User: A single histidine stands among the aliphatic and charged side chains of this site on a BlaI/MecI/CopY family transcriptional regulator. What does a nanobody need in order to bind there?

The target is: MADHRRPRRRGQGELEVQVLSALREAEGPATAGWVQERLGGDLAYTTVITILTRLLAKGVVTRERAGRSFAWTPVSDQAGLAAHKMRRLLDGESDREAVLASFVTSLAPDDERLLRELLEQAKDEGDD

The starting nanobody is: EVQLVESGGGLVQPGRSLTLSCAASGSGFRRARMGWYRQAPGKQRELVAAIILRVTTYADSVKGRFTISRDNAKNSIYLQMNSLRPEDTALYYCARERGGYFVWGYWGQGTQVTVSS

Computed backbone of the complex, before any changes:
Amino acid sequence: MADHRRPRRRGQGELEVQVLSALREAEGPATAGWVQERLGGDLAYTTVITILTRLLAKGVVTRERAGRSFAWTPVSDQAGLAAHKMRRLLDGESDREAVLASFVTSLAPDDERLLRELLEQAKDEGDD
Amino acid sequence: EVQLVESGGGLVQPGRSLTLSCAASGSGFRRARMGWYRQAPGKQRELVAAIILRVTTYADSVKGRFTISRDNAKNSIYLQMNSLRPEDTALYYCARERGGYFVWGYWGQGTQVTVSS
């Protein structure tokens, strides 16, 4: 019986995304147990630790001692954290078009001009 | 995958200038948030400057003296450091956001800048 390859696993990169997304939801230090519960408990605790350790080696997270365990924090600057929060708000809405329309119409003129310029700069090569 | 190679470090006298370069490989450079961090001995790694598209940010300690820039054709960013001081002595790292994560996911090995007479 070959259960080492669990049906819901997509690969190391996808697991790293899931763990990082969970840490971004905490918006502060979180234990591996917290991450495990946030992901619905599908991953073994040791698997979560392994992923966090790989992320640490890559410089994508930091950790600090919290009692007998570690608390983990994603590495980000303030602008990146803010952008993450904005993206989560938008992704959580069922009517994304209505949300975006409302946001755009509420913009101050200077912010509207800046947004137009940034969107045009991001459009040219689409490498992402 | 993504590799970052810094260059341009060295020993310079206080008050002088130095330009650091970081060449990035891999796709997606144009939209990637890029940055320079530094770490002095016994201190934590700190953000010096960051750039996404044309938008730049700077640590207060370097505002007015340092300028980050990017050249999308060369897949490179630069840090122009003017009016260098001994406290700018550090190992300087290039960093790139890991797409979809909103975190710094790729780092170079660093280039040493030493400001001393």

Expert: All structures and binding effects here are a model's predictions, not measurements. Numbering runs sequentially along each chain, with no antibody scheme.

That histidine, target H84, joins A83 and R87 in a helical patch beneath F102 of the binder's CDR3. The same loop reaches target V17, R24, V60, V75 and S76, while CDR1 and CDR2 lie along the target helix from E117 to E125. Each candidate is built on and compared with the incumbent, the best design so far.

User: What does R98K do in CDR3?

Expert: It leaves the ranking about where it is. Binder R98 sits close to another positive charge, target K58. Lysine has no stable contact with the target but keeps the charge, so it may offer little relief. The starting design remains the incumbent.

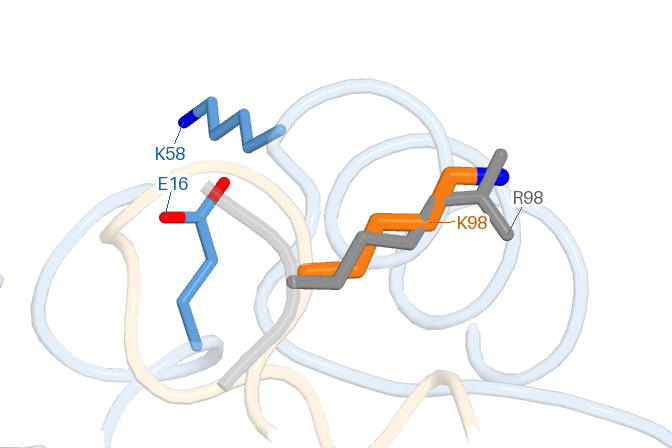
R98K beside target E16 and K58, with the old side chain gray, the new one orange and target residues blue. Throughout, dashed lines are the polar contacts of just the one model drawn; a bond that most other predictions lack is treated as absent in the text.

User: How about G28R+V55I?

Expert: The pair ranks about the same and is not kept. In CDR1, binder position 28 only grazes target D128 as either glycine or arginine. In CDR2, isoleucine rests against target L118 as valine does, so the extra carbon finds no new partner. Binder R30 also loses its hydrogen bond to the backbone of target Q121.

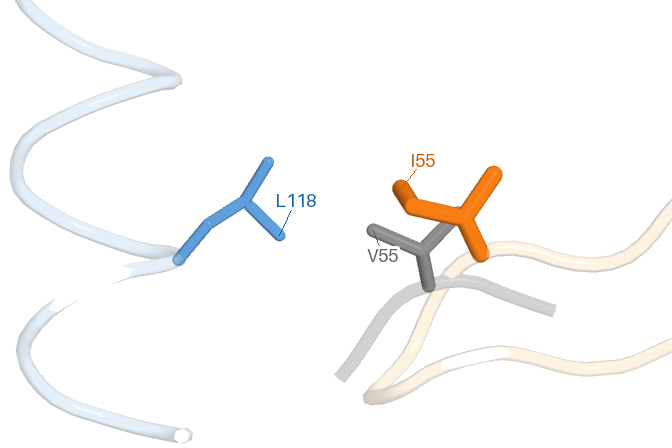
V55I with target L118.

User: And R30K+G105M, in CDR1 and CDR3?

Expert: Predicted binding is essentially unchanged. Lysine keeps the packing against target E125 but lacks arginine's bond to the Q121 backbone. Glycine brushes target K58 and V60, whereas methionine finds no lasting partner. The binder shifts, bringing its W104 onto target G28 and P29 and taking its F102 off target H84 and R87. These changes may offset each other.

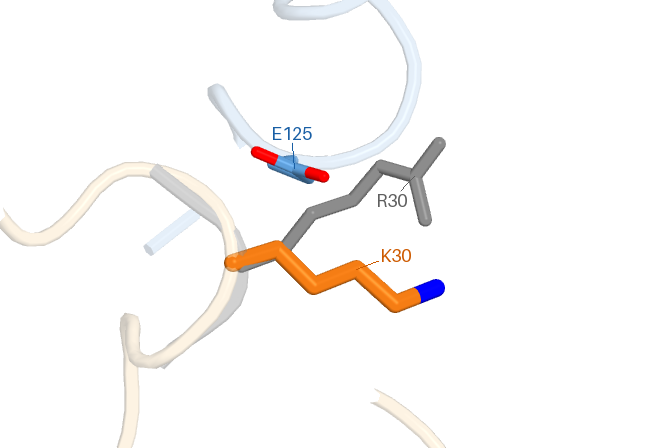
R30K near target E125, with the old binder laid onto the new pose.

User: What happens with W104K?

Expert: It is predicted to impair binding. This CDR3 tryptophan lies against target V75 and S76, and its backbone hydrogen-bonds to that of V75. With lysine, the binder cannot be placed reliably, so its new contacts are unknown. A flexible, charged chain is probably a poor substitute for a broad ring on this partly nonpolar surface.

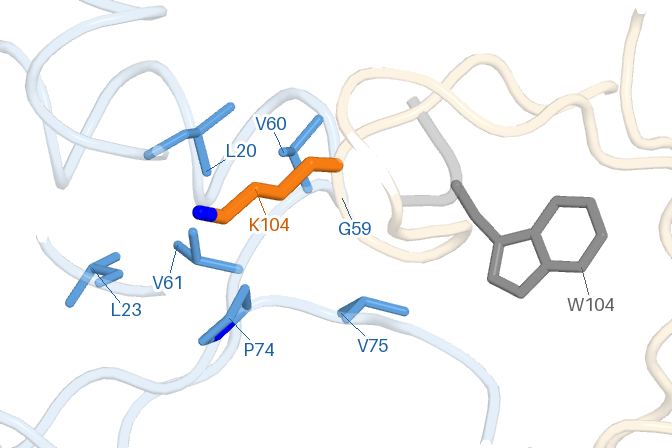
W104K laid onto the earlier pose, with target residues including V60, P74 and V75.

User: What about its neighbour, with V103Y?

Expert: That candidate ranks level with the incumbent. Valine touches target V60 and V75, while the larger tyrosine meets target T73 in a shifted pose. One packing arrangement seems to be traded for another of similar worth.

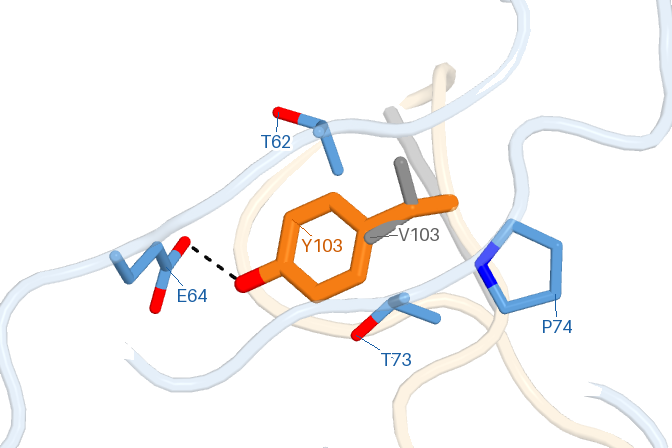
V103Y with target T62, E64, T73 and P74, the old binder laid onto the new pose.

User: R31E reverses a charge in CDR1. How does it fare?

Expert: There is no clear predicted gain or loss. Arginine leans on target A122, and glutamate holds no consistent contact. Binder R30 loses its bond to the target Q121 backbone, and binder E97 comes near the like-charged target D77. These changes look unfavorable, so the contacts do not explain the tie.

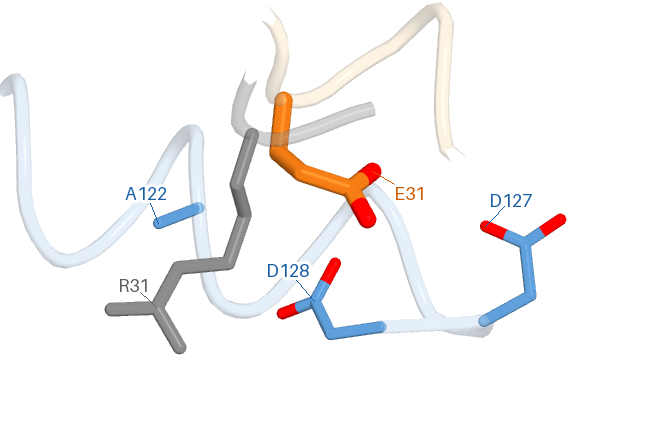
R31E with target A122, D127 and D128.

User: L53V+F102A shortens two side chains. What follows?

Expert: The ranking hardly moves. In CDR2, valine keeps target L118 and Q121 but gives up A122. In CDR3, alanine loses target A83 and R87, retains H84, and adds G80 and hydrogen bonds from its backbone to S76. As the pose shifts, binder R54 leaves target Q121 and packs against E117. The new bonds may compensate for lost packing, though neither replacement is tested alone.

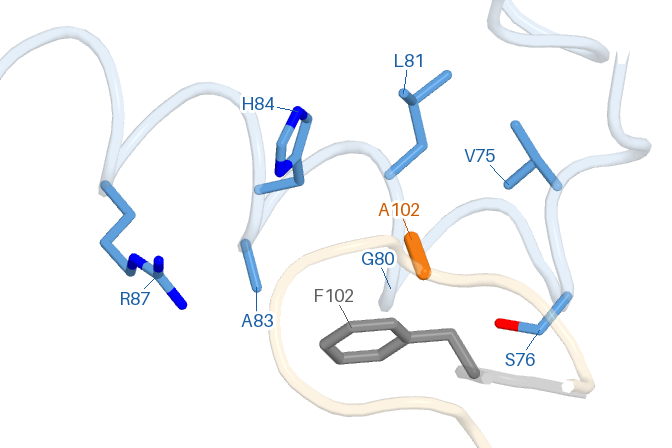
F102A with target residues including S76, G80, A83, H84 and R87.

User: And A50S, in CDR2?

Expert: It comes out about even. Alanine only skims target D77, and serine's hydroxyl finds no stable partner. The pose shifts and binder R54 gains packing against target E117, without evident benefit.

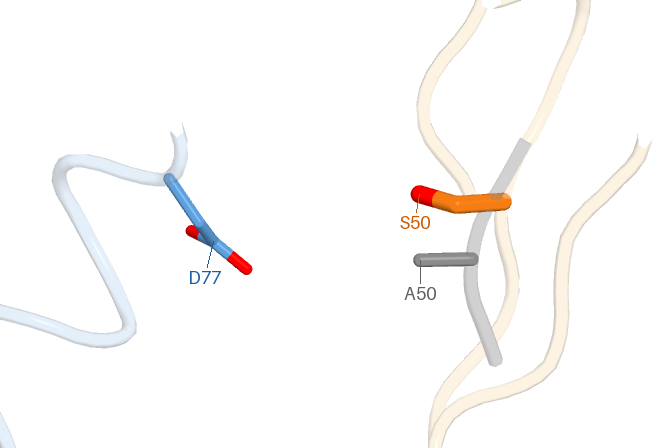
A50S near target D77.

User: What does V103D do?

Expert: Little changes in predicted binding, so the starting design is still the incumbent. Aspartate abandons valine's contacts with target V60 and V75, as a charge beside nonpolar groups might. In the shifted pose, binder F102 moves from target A83 and H84 to V60, binder Y101 picks up target G80 and H84, and binder R54 loses its bond to target Q121. The loop appears to absorb the replacement by rearranging.

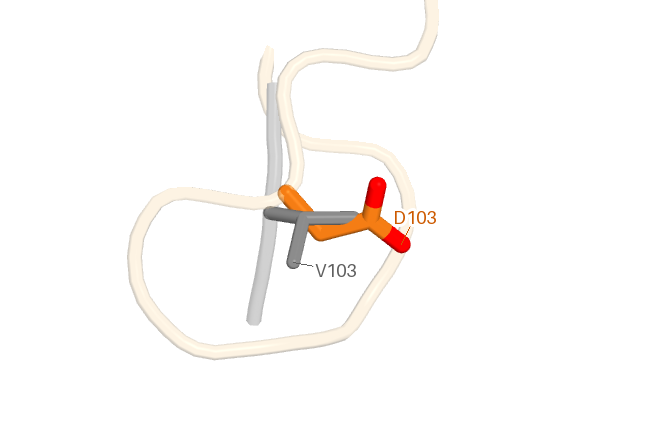
V103D, with the old binder laid onto the new pose.

User: How does R98Q compare?

Expert: It ranks better and becomes the incumbent. Neutral glutamine removes the positive charge beside target K58 and lightly touches target V17 and L20. The pose adjusts, and binder Y101 gains target S21. Since lysine at this position makes no difference, shedding the charge is the likely benefit.

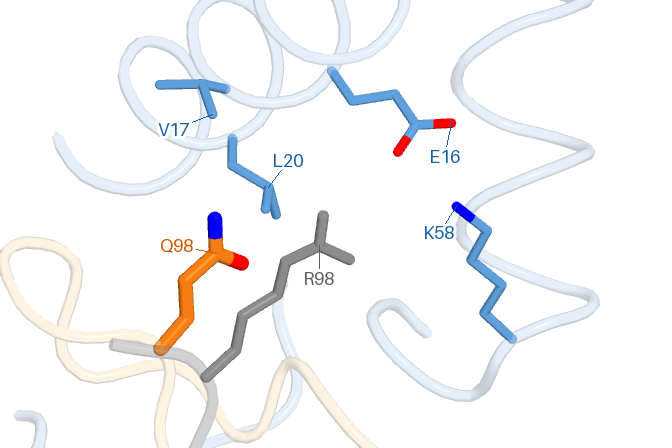
R98Q with target E16, V17, L20 and K58.

User: With Q98 in place, what about Y101S?

Expert: The result is a predicted loss. This CDR3 tyrosine lies against target V17 and S21, with a hydrogen bond from its backbone to target R24. Serine retains only a faint contact with R24 and is probably too small to cover that helix face.

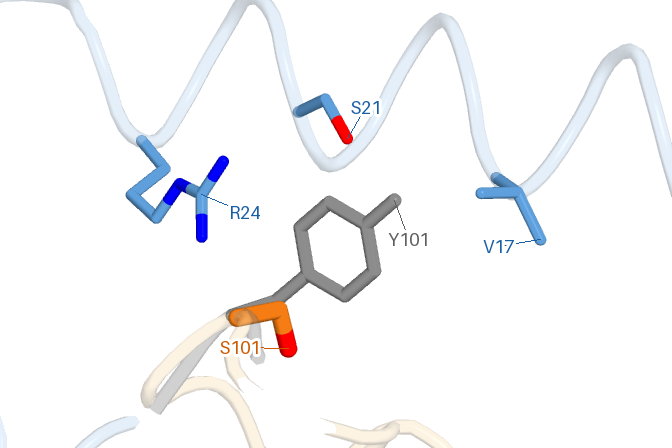
Y101S with target V17, S21 and R24.

User: And R33F+L53I?

Expert: Together they rank worse. In CDR1, R33 forms a salt bridge with target D77, which phenylalanine cannot replace. Isoleucine keeps leucine's partners, target L118, Q121 and A122. The pose shifts, adding some contacts but separating binder R30, L47 and Y101 from target E125, D77 and V17, respectively. The broken bridge is the likelier cause, though this pair cannot establish that.

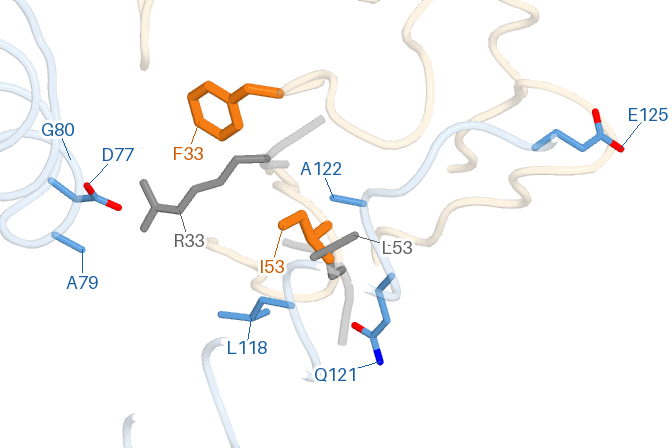
R33F+L53I with target residues including D77, L118, Q121 and A122.

User: What comes of R31I+V55I?

Expert: It is effectively a tie, and neither is kept. In the incumbent, binder R31 makes a salt bridge with target D127, whereas isoleucine merely grazes target A122. Binder I55 sits more fully against target L118 than valine now does. The effects may cancel, or both may be small.

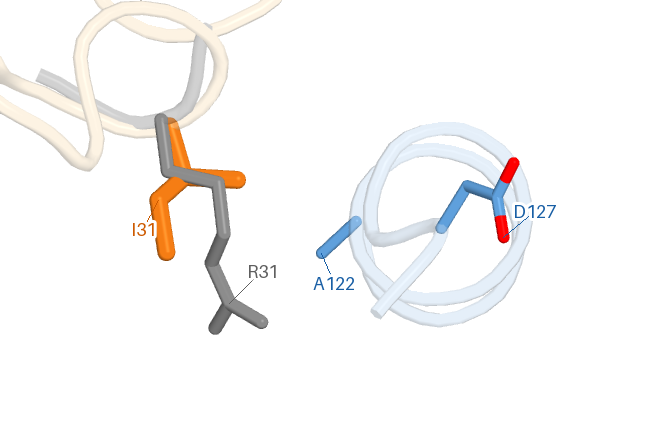
R31I with target A122 and D127.

User: How does Y101E fare?

Expert: It ranks alongside the incumbent, so tyrosine stays. Glutamate loses the packing against target V17 and S21 but keeps the backbone hydrogen bond to target R24, adding packing and a salt bridge with that arginine. Charge pairing seems to make up for the missing ring.

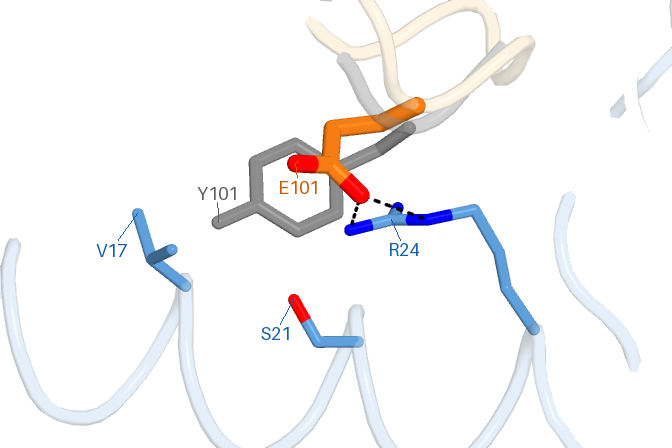
Y101E with target V17, S21 and R24.

User: What about G105A?

Expert: It is predicted to improve binding and is carried forward with Q98. Glycine scarcely reaches target V60, while alanine's methyl group settles against target V17. Binder Y106 also gains V17 as Y101 leaves it. A small nonpolar group seems to fit here and may stiffen CDR3. Methionine brings no such gain, though it comes with R30K and an earlier incumbent.

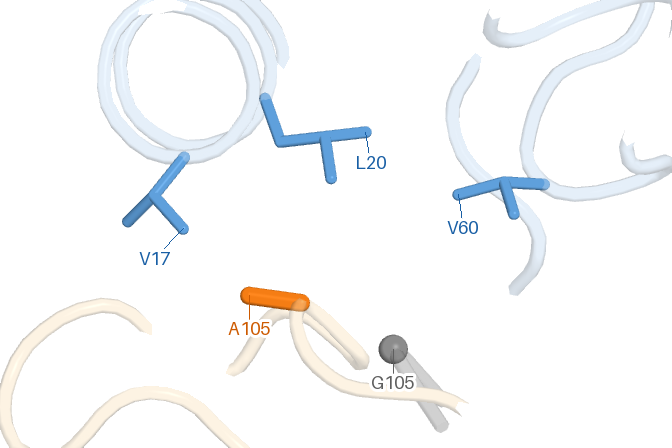
G105A with target V17, L20 and V60.

User: And I52V+Q98E?

Expert: This candidate ranks better, and both replacements enter the incumbent. Position 52 in CDR2 has no persistent target contact either way, and E98 lies against target V17 just as Q98 now does. The contacts therefore do not explain the gain. A negative charge may suit the target's nearby basic residues, but neither replacement can be credited alone.

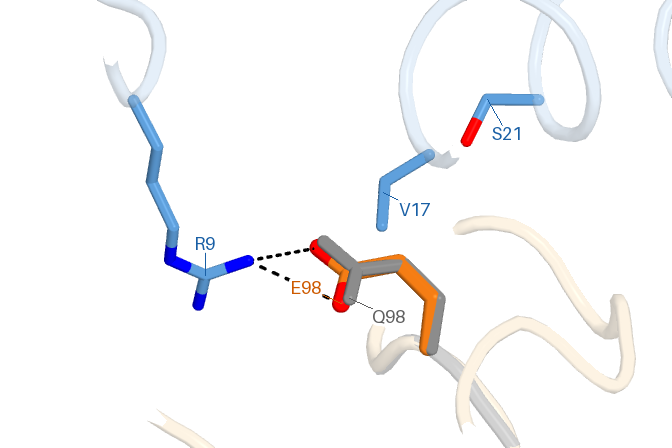
Q98E with target R9, V17 and S21.

User: What does Y101K do?

Expert: Binding is predicted to suffer. Tyrosine now rests on target S21 and E25, whereas lysine only brushes S21 and R24, although binder F102 gains packing against target R24. Like serine, lysine seems to surrender the ring's packing without the compensating salt bridge that glutamate makes, and R24 may repel it.

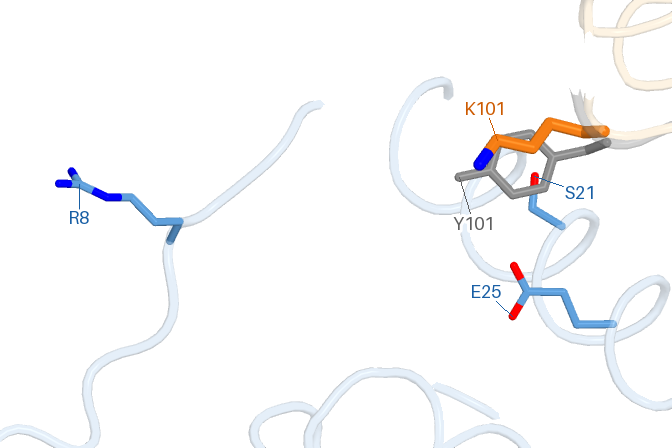
Y101K with target R8, S21 and E25.

User: How about R33I?

Expert: It ranks far worse. Isoleucine cannot make arginine's salt bridge to target D77, and no dependable pose emerges. As a single replacement, it shows that the prediction leans heavily on binder R33, probably through that charge pair, which also fits R33F+L53I.

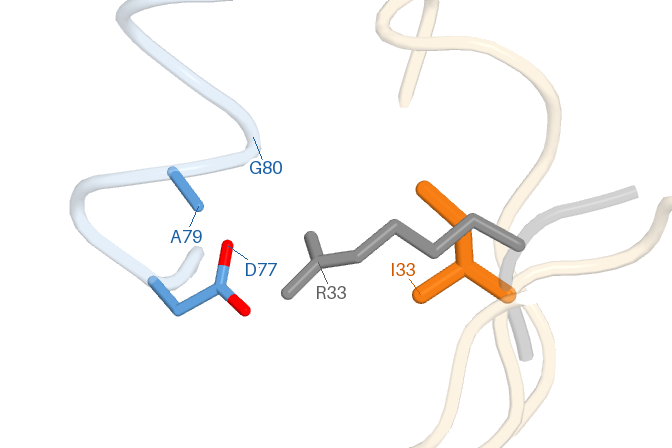
R33I with target D77, A79 and G80.

User: Which design is best overall?

Expert: The one carrying I52V+R98E+G105A, which ranks far better than the start and has a confidently predicted interface.

Its sequence is: EVQLVESGGGLVQPGRSLTLSCAASGSGFRRARMGWYRQAPGKQRELVAAIVLRVTTYADSVKGRFTISRDNAKNSIYLQMNSLRPEDTALYYCAREEGGYFVWAYWGQGTQVTVSS

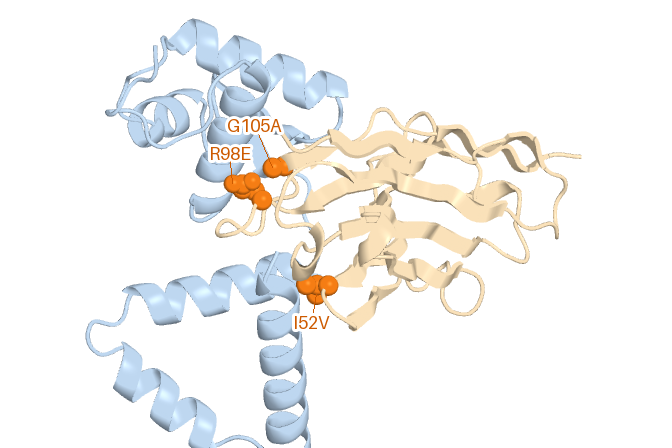
The whole final complex, with the target pale blue, the binder pale orange and side chains that differ from the start as orange spheres.

User: So what does this target want from a binder?

Expert: The predictions favor arginine at binder position 33, paired with target D77, and tryptophan at 104, which in the final design also touches and hydrogen-bonds to D77. Around target V17, they favor alanine at 105 and a neutral or acidic side chain at 98. Position 101 does best with tyrosine against the target helix or glutamate paired with target R24.

Binder F102 covers the target H84 patch, V103 meets target L20, R24 and P74, and L53 and R54 hold the target helix around Q121. Framework Y37 and W107 add packing against target V75. Positions 30, 31, 53, 55, 102 and 103 accept at least some replacements with little predicted effect, often with a shift in pose.

The predictions argue against hydrophobic replacements for R33, lysine at 104, serine or lysine at 101, and leaving a positive charge at 98 near target K58.